Side-chain chemistry at a nanobody interface with a helitron protein

A tyrosine, with its broad ring and polar tip, stood on a helix of the target, a helitron helicase-like domain-containing protein. Around it lay a histidine-rich site built from helices, strands and loops.

Target sequence: MPKIAISRRPTHHINRRVSQSIFRAVDYAVFIGRALNLYVVLNLIDRDSASAATVFAKIRQKYRTWLRYRLKKEGRQLEAPTYIYALEAPDGHHHVNWAVHVPEGLEEEFRQRLPRWLKRAQGECRPHDVHVDPIRQSHVKRLAKYIVKGTDPTFIDHFFLGDFAAPQGLVHGKRAGVSPSLGHAARRAVGFRPRRGSTWRQAA

Starting nanobody: QLQLVESGGGLVQAGGSMRLSCAASGTISIFLMGWHRQAPGKQRELVAKIGSTKTAYDDSVKGRFTISRDNTKNTVYLQMNSLKVEDTAVYYCAAKTFFEDEWSYWGQGTQVTVSS

This is the structural model for those sequences.
């Protein structure tokens, strides 16, 4: 029986539907009480044996495992992983822009764990490989535009990306996405319908 | 947390030159970088800023000052030529992400004194 191998095709840009999902995900995160509160940049190593996308997938798994453990240990209501991201490789320098929800009181521990997770996932973590910034909610919509700045150039005007849009290099694997908790299926299940275009118009 | 440390300030005669440096504790490639100054009794003002490729200058320094960045060394520079007494100020390095409206990270400042 043949197994279908998932080919890692490189892409030059984020397609329109993914960019739209990211904008809708930001609104939905607020709606469910899990606003994205930390902006994370990780410098990633892209190898034939393990792409940058594969390295970041390992980081997301560590975050998922850590989140569940910490909330259970503290007797807190469990939360699904909640985030958006885009991988970029301008001039071949791979990194991820990751906006993530970290529950109140756990932000410092999350910050401290990121270098360890990165070292485990790719073999090293240099002093400049991890950057973490709080997200001011007044800026989160402009952050979303920045995260999707590598959107297909034909949709720059549609998403009001003129201030940020630029080619972001070739990425192997999935270059951008949202956590399942913020995805189309999750939003559809509760009938969530944000105002059309409101997230990407507001920062224009 | 990004940390910024300025160096290179001091005393210089009018007409002279001076180069300020700003060393960052982390990658600066994701930041808009800038130099500000505050003269005695005046409000702090933006002197120069540099994005990935674009620069902008206050009119009072245009043609005399040059901002540059070296992302591999995580360092920003301000080359100051044809210095005037009115350039005397504390000079601050600052950074913000491209999506923020205000400067979020500041250095401690370095004094530049231009004597006549």

Every structure and binding verdict here came from computation, with no experiment behind it. Residues were numbered sequentially along each chain rather than by an antibody scheme.

The binder's CDR3 loop lay against that tyrosine, Tyr146, while CDR1 covered the target's strand residues Val41 and His131. Each mutant was made from, and compared with, the best design so far, called the reference.

The substitution F98R replaced a CDR3 ring that rested on target Tyr146. The mutant was predicted to be a comparable hit to the reference and was not kept. Arg98 still lay against Tyr146 and hydrogen-bonded to the backbone of target Asp163, while binder residues 98 and 99 gained backbone hydrogen bonds to target Arg142. Arginine's long stem probably stood in for the ring.

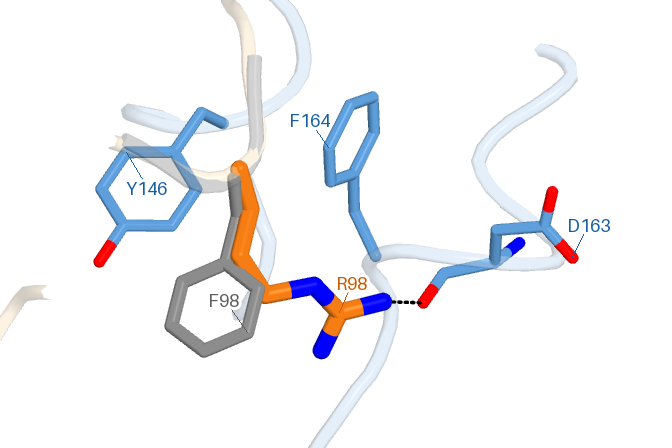
F98R near target Tyr146, Asp163 and Phe164, with the old side chain gray, the new one orange and target residues blue. In every panel, a dashed line is a polar contact in that particular model; the description keeps to bonds found in a majority of the models.

F99S changed the next CDR3 ring, which nestled among target Tyr39, Arg142, Leu143 and Tyr146. With it, the binder ranked below the reference in predicted binding. No reliable pose emerged, probably because small, polar serine could not cover that largely nonpolar surface.

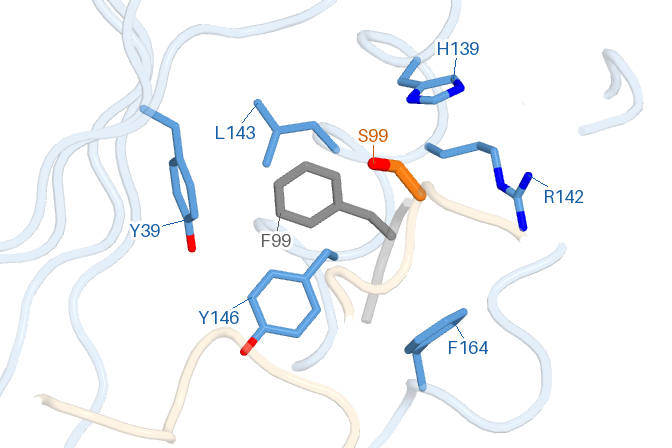
F99S with target Tyr39, Arg142, Leu143 and Tyr146.

F99P put proline in place of the same ring. The computed binding outlook was negative, and the binder could not be placed with confidence. Although nonpolar, proline has little reach and restricts the backbone, and either property may have mattered.

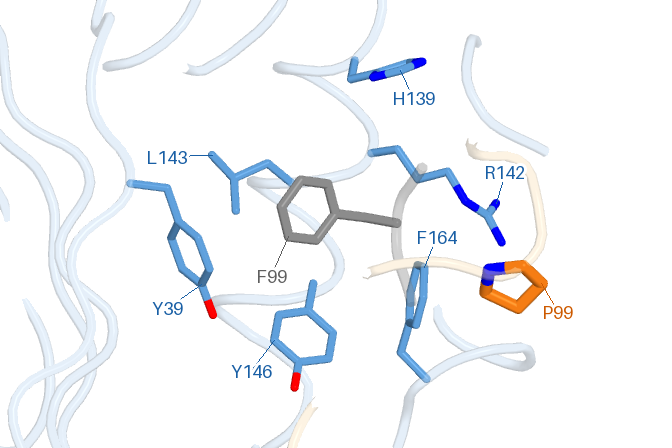
F99P laid onto the reference pose, with target Tyr39, Arg142, Leu143 and Tyr146.

I30N altered the CDR1 isoleucine that touched target Val41 and His131. With it in place, the modelled binder appeared to underperform the reference. Its pose was uncertain, and a polar amide was plausibly a poor partner for the valine's hydrocarbon surface.

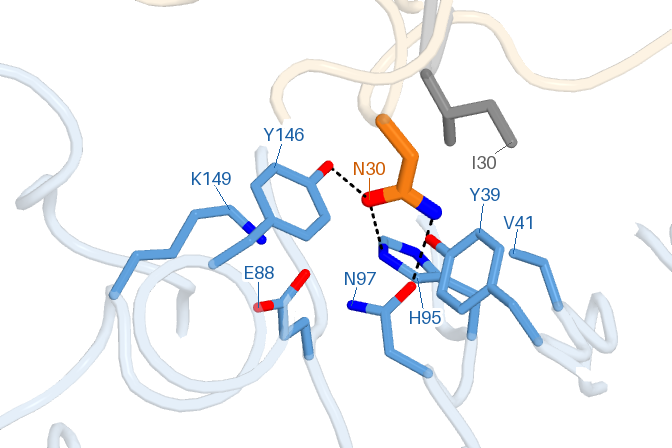
I30N with target Tyr39, Val41 and His95.

E100S replaced a CDR3 glutamate that lay against target His139, close to the like charge of target Asp133. The mutant was a comparable hit by prediction, so the reference stayed. Ser100 hydrogen-bonded to Asp133 and the pose shifted, bringing binder Ile30 against target His95 and binder Thr97 to target His131 and Asp133. Hydrogen bonds from binder Ser25 to target His128 and from binder Tyr105 to Asp133 were lost, perhaps cancelling the gains.

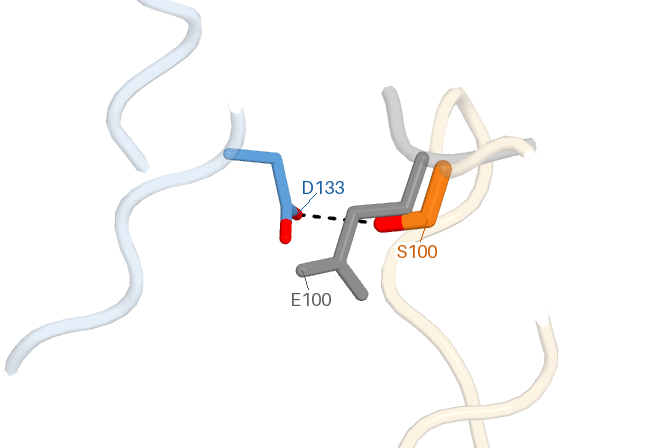
E100S beside target Asp133, with the old binder laid onto the new pose.

F99L and S104E came together in CDR3, changing the ring beside target Tyr39 and Leu143 and a serine with no steady contact. The mutant was expected to rank below the reference as a binder, and it had no dependable pose. Leucine may have been an inadequate replacement for a flat ring, though the added charge could also have contributed.

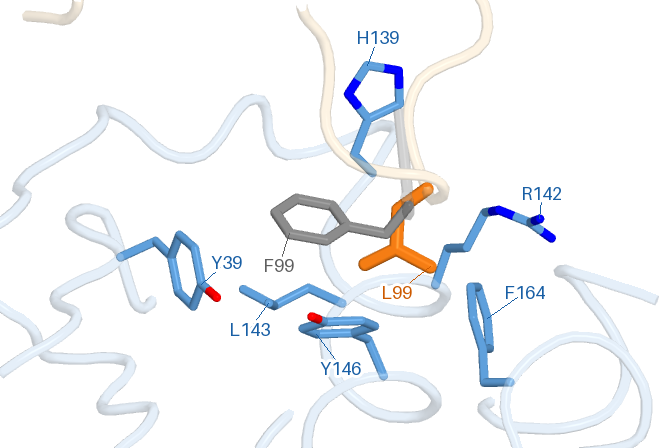
F99L laid onto the reference pose, with target Tyr39, Arg142, Leu143 and Tyr146.

I30P and S52D changed the isoleucine on target Val41 and His131 and a CDR2 serine that lacked a lasting partner. The predicted binding outlook was neutral, and neither was carried forward. Pro30 kept the Val41 contact but lost His131, while Asp52 only grazed target Ala166. A compact nonpolar residue therefore seemed sufficient at position 30, although proline was not tested alone.

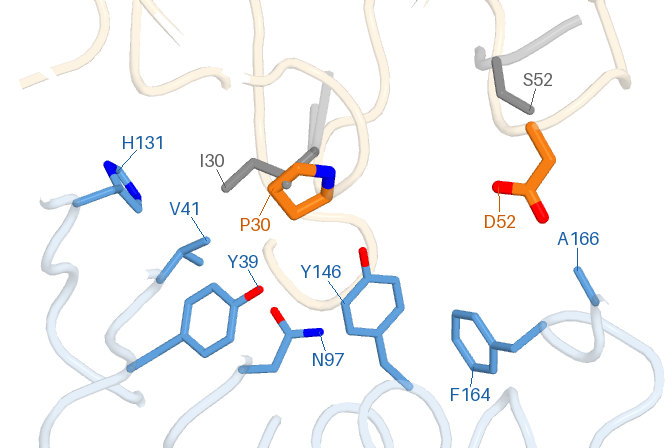
I30P and S52D with target Val41, His131 and Ala166.

F98W and F99T replaced both CDR3 rings that met target Tyr146. With these in place, the binder was predicted to underperform the reference, and its position was unresolved. The earlier single substitutions pointed to the loss of Phe99, leaving tryptophan's own effect unknown.

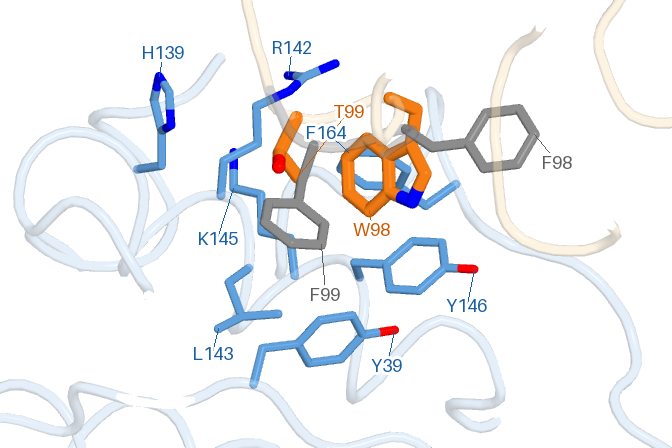
F98W and F99T laid onto the reference pose, with target Tyr39, Leu143 and Tyr146.

I30T returned to the isoleucine over target Val41 and His131. This mutant was computed to be a weaker hit than the reference, with no trustworthy pose. Threonine branches like isoleucine but is shorter and carries a hydroxyl, so the result again suggested a preference for nonpolar surface.

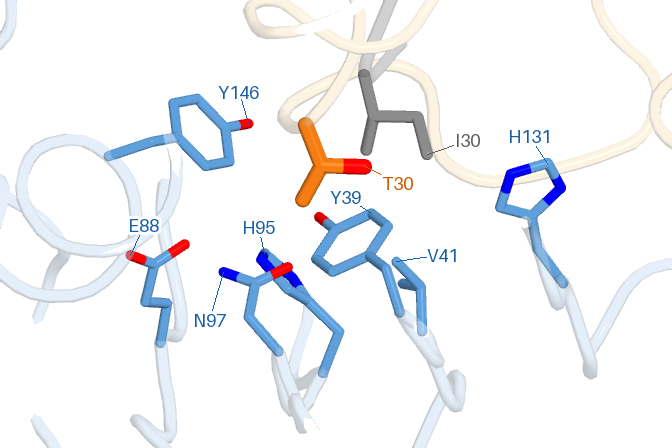
I30T with target Val41, His95 and His131.

E100L exchanged the glutamate on target His139 for leucine. The prediction ranked the mutant below the reference as a binder and gave no settled pose. Since serine had been tolerated, leucine's nonpolar bulk was a likelier cause than the loss of charge.

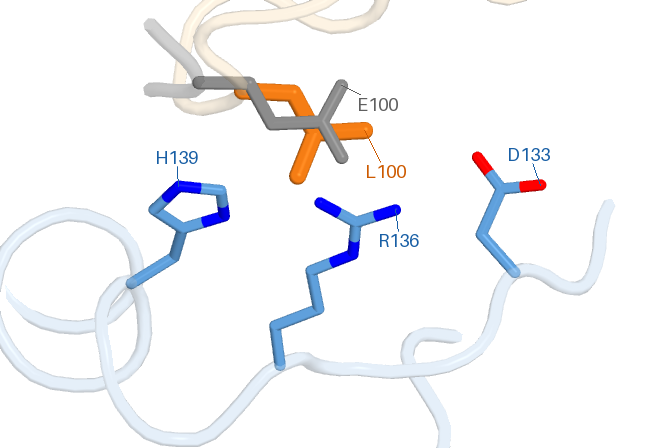
E100L with target Asp133, Arg136 and His139.

S29F and L32A changed two CDR1 residues, neither in steady contact with the target. The predicted binding outlook was strongly positive, and this mutant became the reference. Phe29 lay against target His93 and His95, while Ala32 found no stable partner. Aromatic rings pack well against histidines, which made Phe29 a plausible explanation, but the two substitutions were never separated.

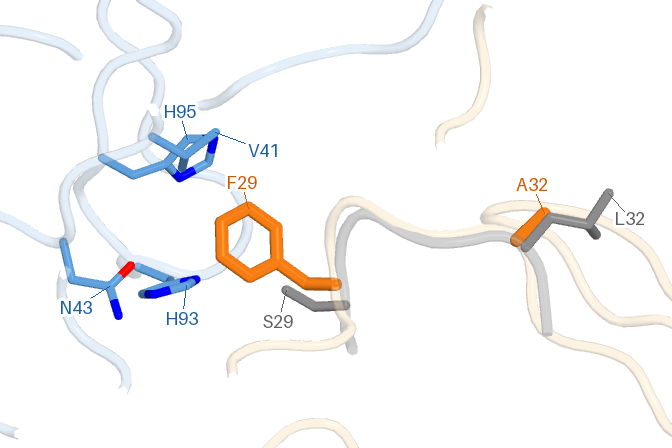
S29F and L32A with target Val41, Asn43, His93 and His95.

F29Y added a hydroxyl to the ring on target His93 and His95. With it in place, the modelled binder appeared to fall short of the reference. Tyr29 stayed on His95 and hydrogen-bonded to it and to target Asn43, but left His93. Binder Phe98 also lost a contact it had made with target Phe164. The new bonds may not have repaid the lost packing and the cost of stripping water from the hydroxyl.

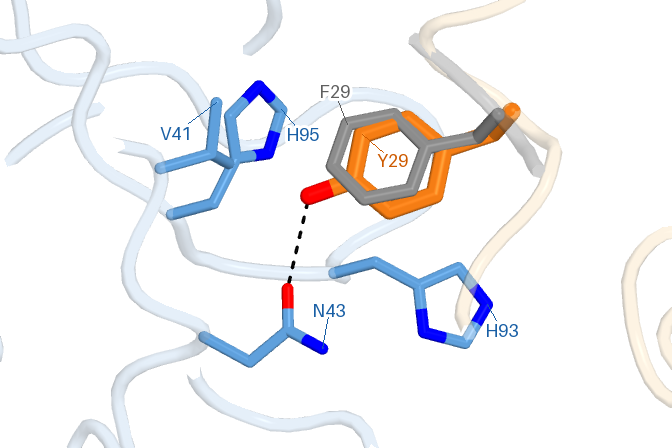
F29Y with target Asn43, His93 and His95.

D101E and E102D swapped two CDR3 acids, the first brushing target His139 and the second forming a salt bridge with target Arg136. The mutant was predicted to be a weaker hit than the reference. Both interactions persisted, so the contacts did not explain the result.

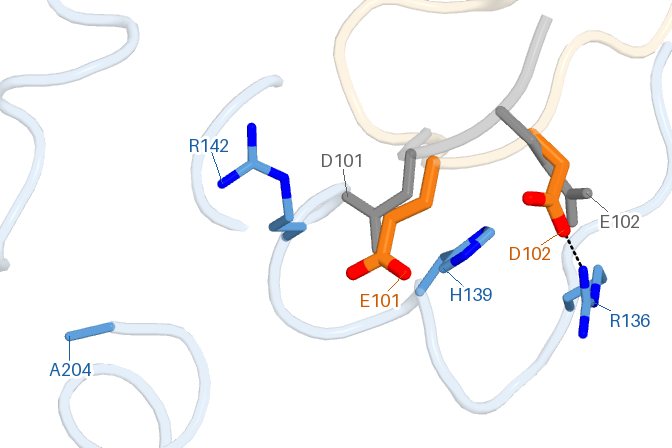
D101E and E102D with target Arg136, His139 and Arg142.

G26N and F99Y changed a CDR1 glycine with a backbone hydrogen bond to target His128, and the ring among target Tyr39, Arg142, Leu143 and Tyr146. The mutant ranked far below the reference in computed binding and had no credible pose. The hydroxyl may have fitted badly, or CDR1 may have needed glycine's flexibility; the pair could not distinguish these causes.

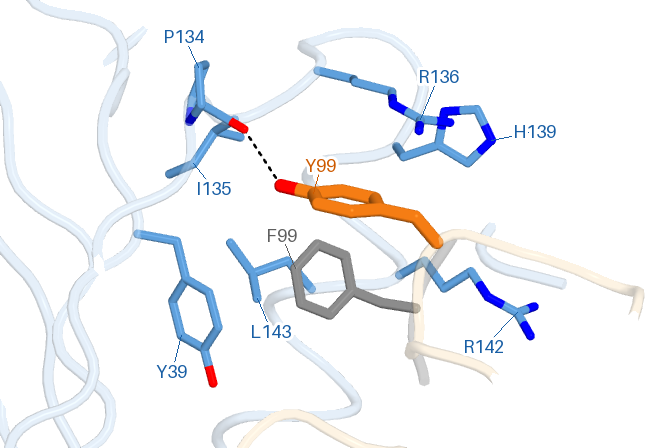
F99Y with target Tyr39, His139, Arg142 and Leu143.

E100L was next made in the reference carrying S29F and L32A, where Glu100 still touched target His139. The modelled binding outlook was negative. Leu100 kept that contact, so packing offered no explanation, though a polar residue may be better suited to the charged surroundings.

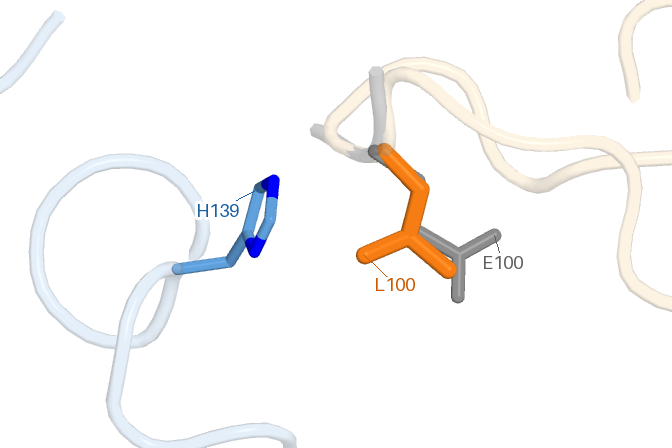
E100L beside target His139.

I30P and F99P placed prolines at the CDR1 contact with target Val41 and His131 and the CDR3 contact around target Leu143. With both in place, the binder was predicted to underperform the reference by a wide margin, and it could not be reliably positioned. Earlier mutants made F99P the likelier cause, without excluding a joint effect.

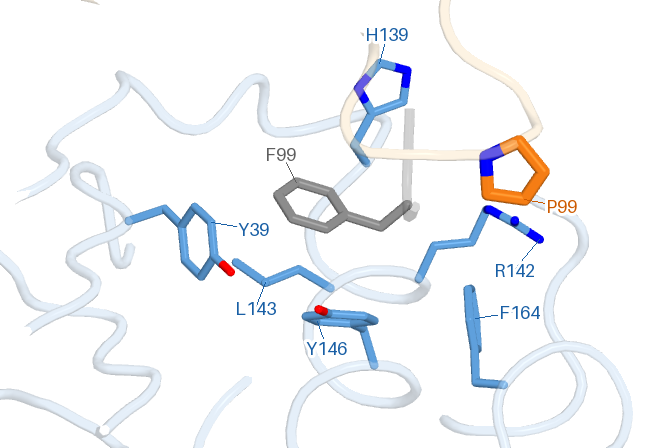
F99P laid onto the reference pose, with target Tyr39, Arg142, Leu143 and Tyr146.

T97L replaced a CDR3 threonine that only skimmed target Tyr39 and Asp133. The mutant was predicted to be a far stronger hit and became the reference. Leu97 packed against both residues, and binder Asp101 gained a hydrogen bond to target His139, although binder Phe98 lost its contact with target Phe164. The longer side chain probably filled space that threonine had left open.

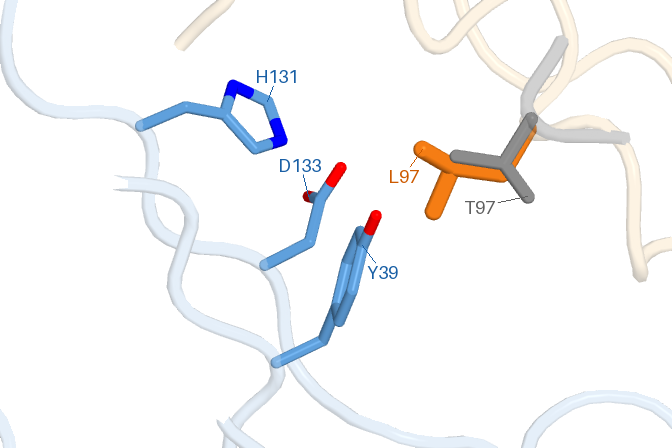
T97L with target Tyr39, His131 and Asp133.

L97A trimmed that leucine on target Tyr39 and Asp133 to a methyl group. With it, the binder ranked below the reference in predicted binding. Ala97 made no steady contact, and the bond from binder Asp101 to target His139 disappeared, supporting the inference that reach mattered here.

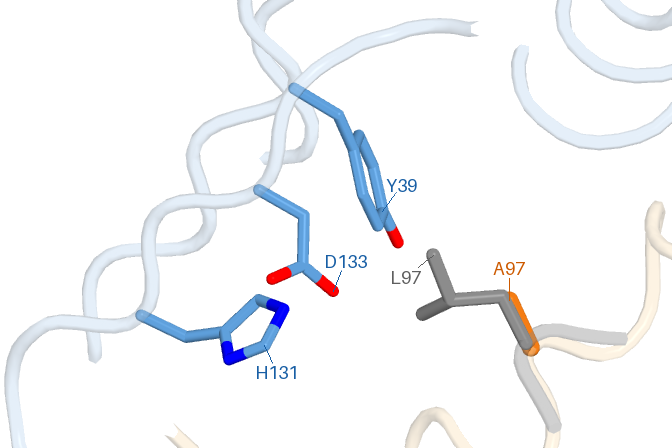
L97A with target Tyr39, His131 and Asp133.

The best design overall carried S29F, L32A and T97L. Its predicted binding ranked far above that of the start, and its interface was modelled with confidence.

Final nanobody: QLQLVESGGGLVQAGGSMRLSCAASGTIFIFAMGWHRQAPGKQRELVAKIGSTKTAYDDSVKGRFTISRDNTKNTVYLQMNSLKVEDTAVYYCAAKLFFEDEWSYWGQGTQVTVSS

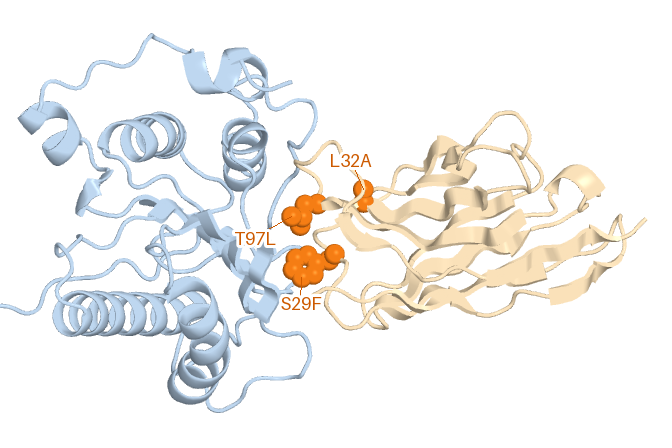
The whole final complex, with the target pale blue, the binder pale orange and the side chains changed by S29F, L32A and T97L as orange spheres.

The predictions favored nonpolar side chains of suitable size on two binder loops. In CDR1, Phe29, introduced together with Ala32, finally covered target Val41, His93 and His95. Position 30 suited a nonpolar residue against Val41, and Phe31, never varied, rested on target His131. In CDR3, Leu97 reached target Tyr39 and Asp133, while Phe99 sat among target Tyr39, Arg142, Leu143 and Tyr146. Position 98 accepted either phenylalanine or arginine against Tyr146, and position 100 either glutamate or serine. Hydrogen bonds completed the interface, joining binder Gln1, Ser25, Asp101 and Tyr105 to target Arg111, His128, His139 and Asp133, respectively.

On the binder, the predictions disfavored every mutant that replaced Phe99, as well as polar residues at 30, tyrosine at 29, short side chains at 97, leucine at 100 and the swapped acids at 101 and 102. Both large predicted gains came with new packing by a nonpolar side chain, whereas extra hydrogen bonds did not reliably improve a design.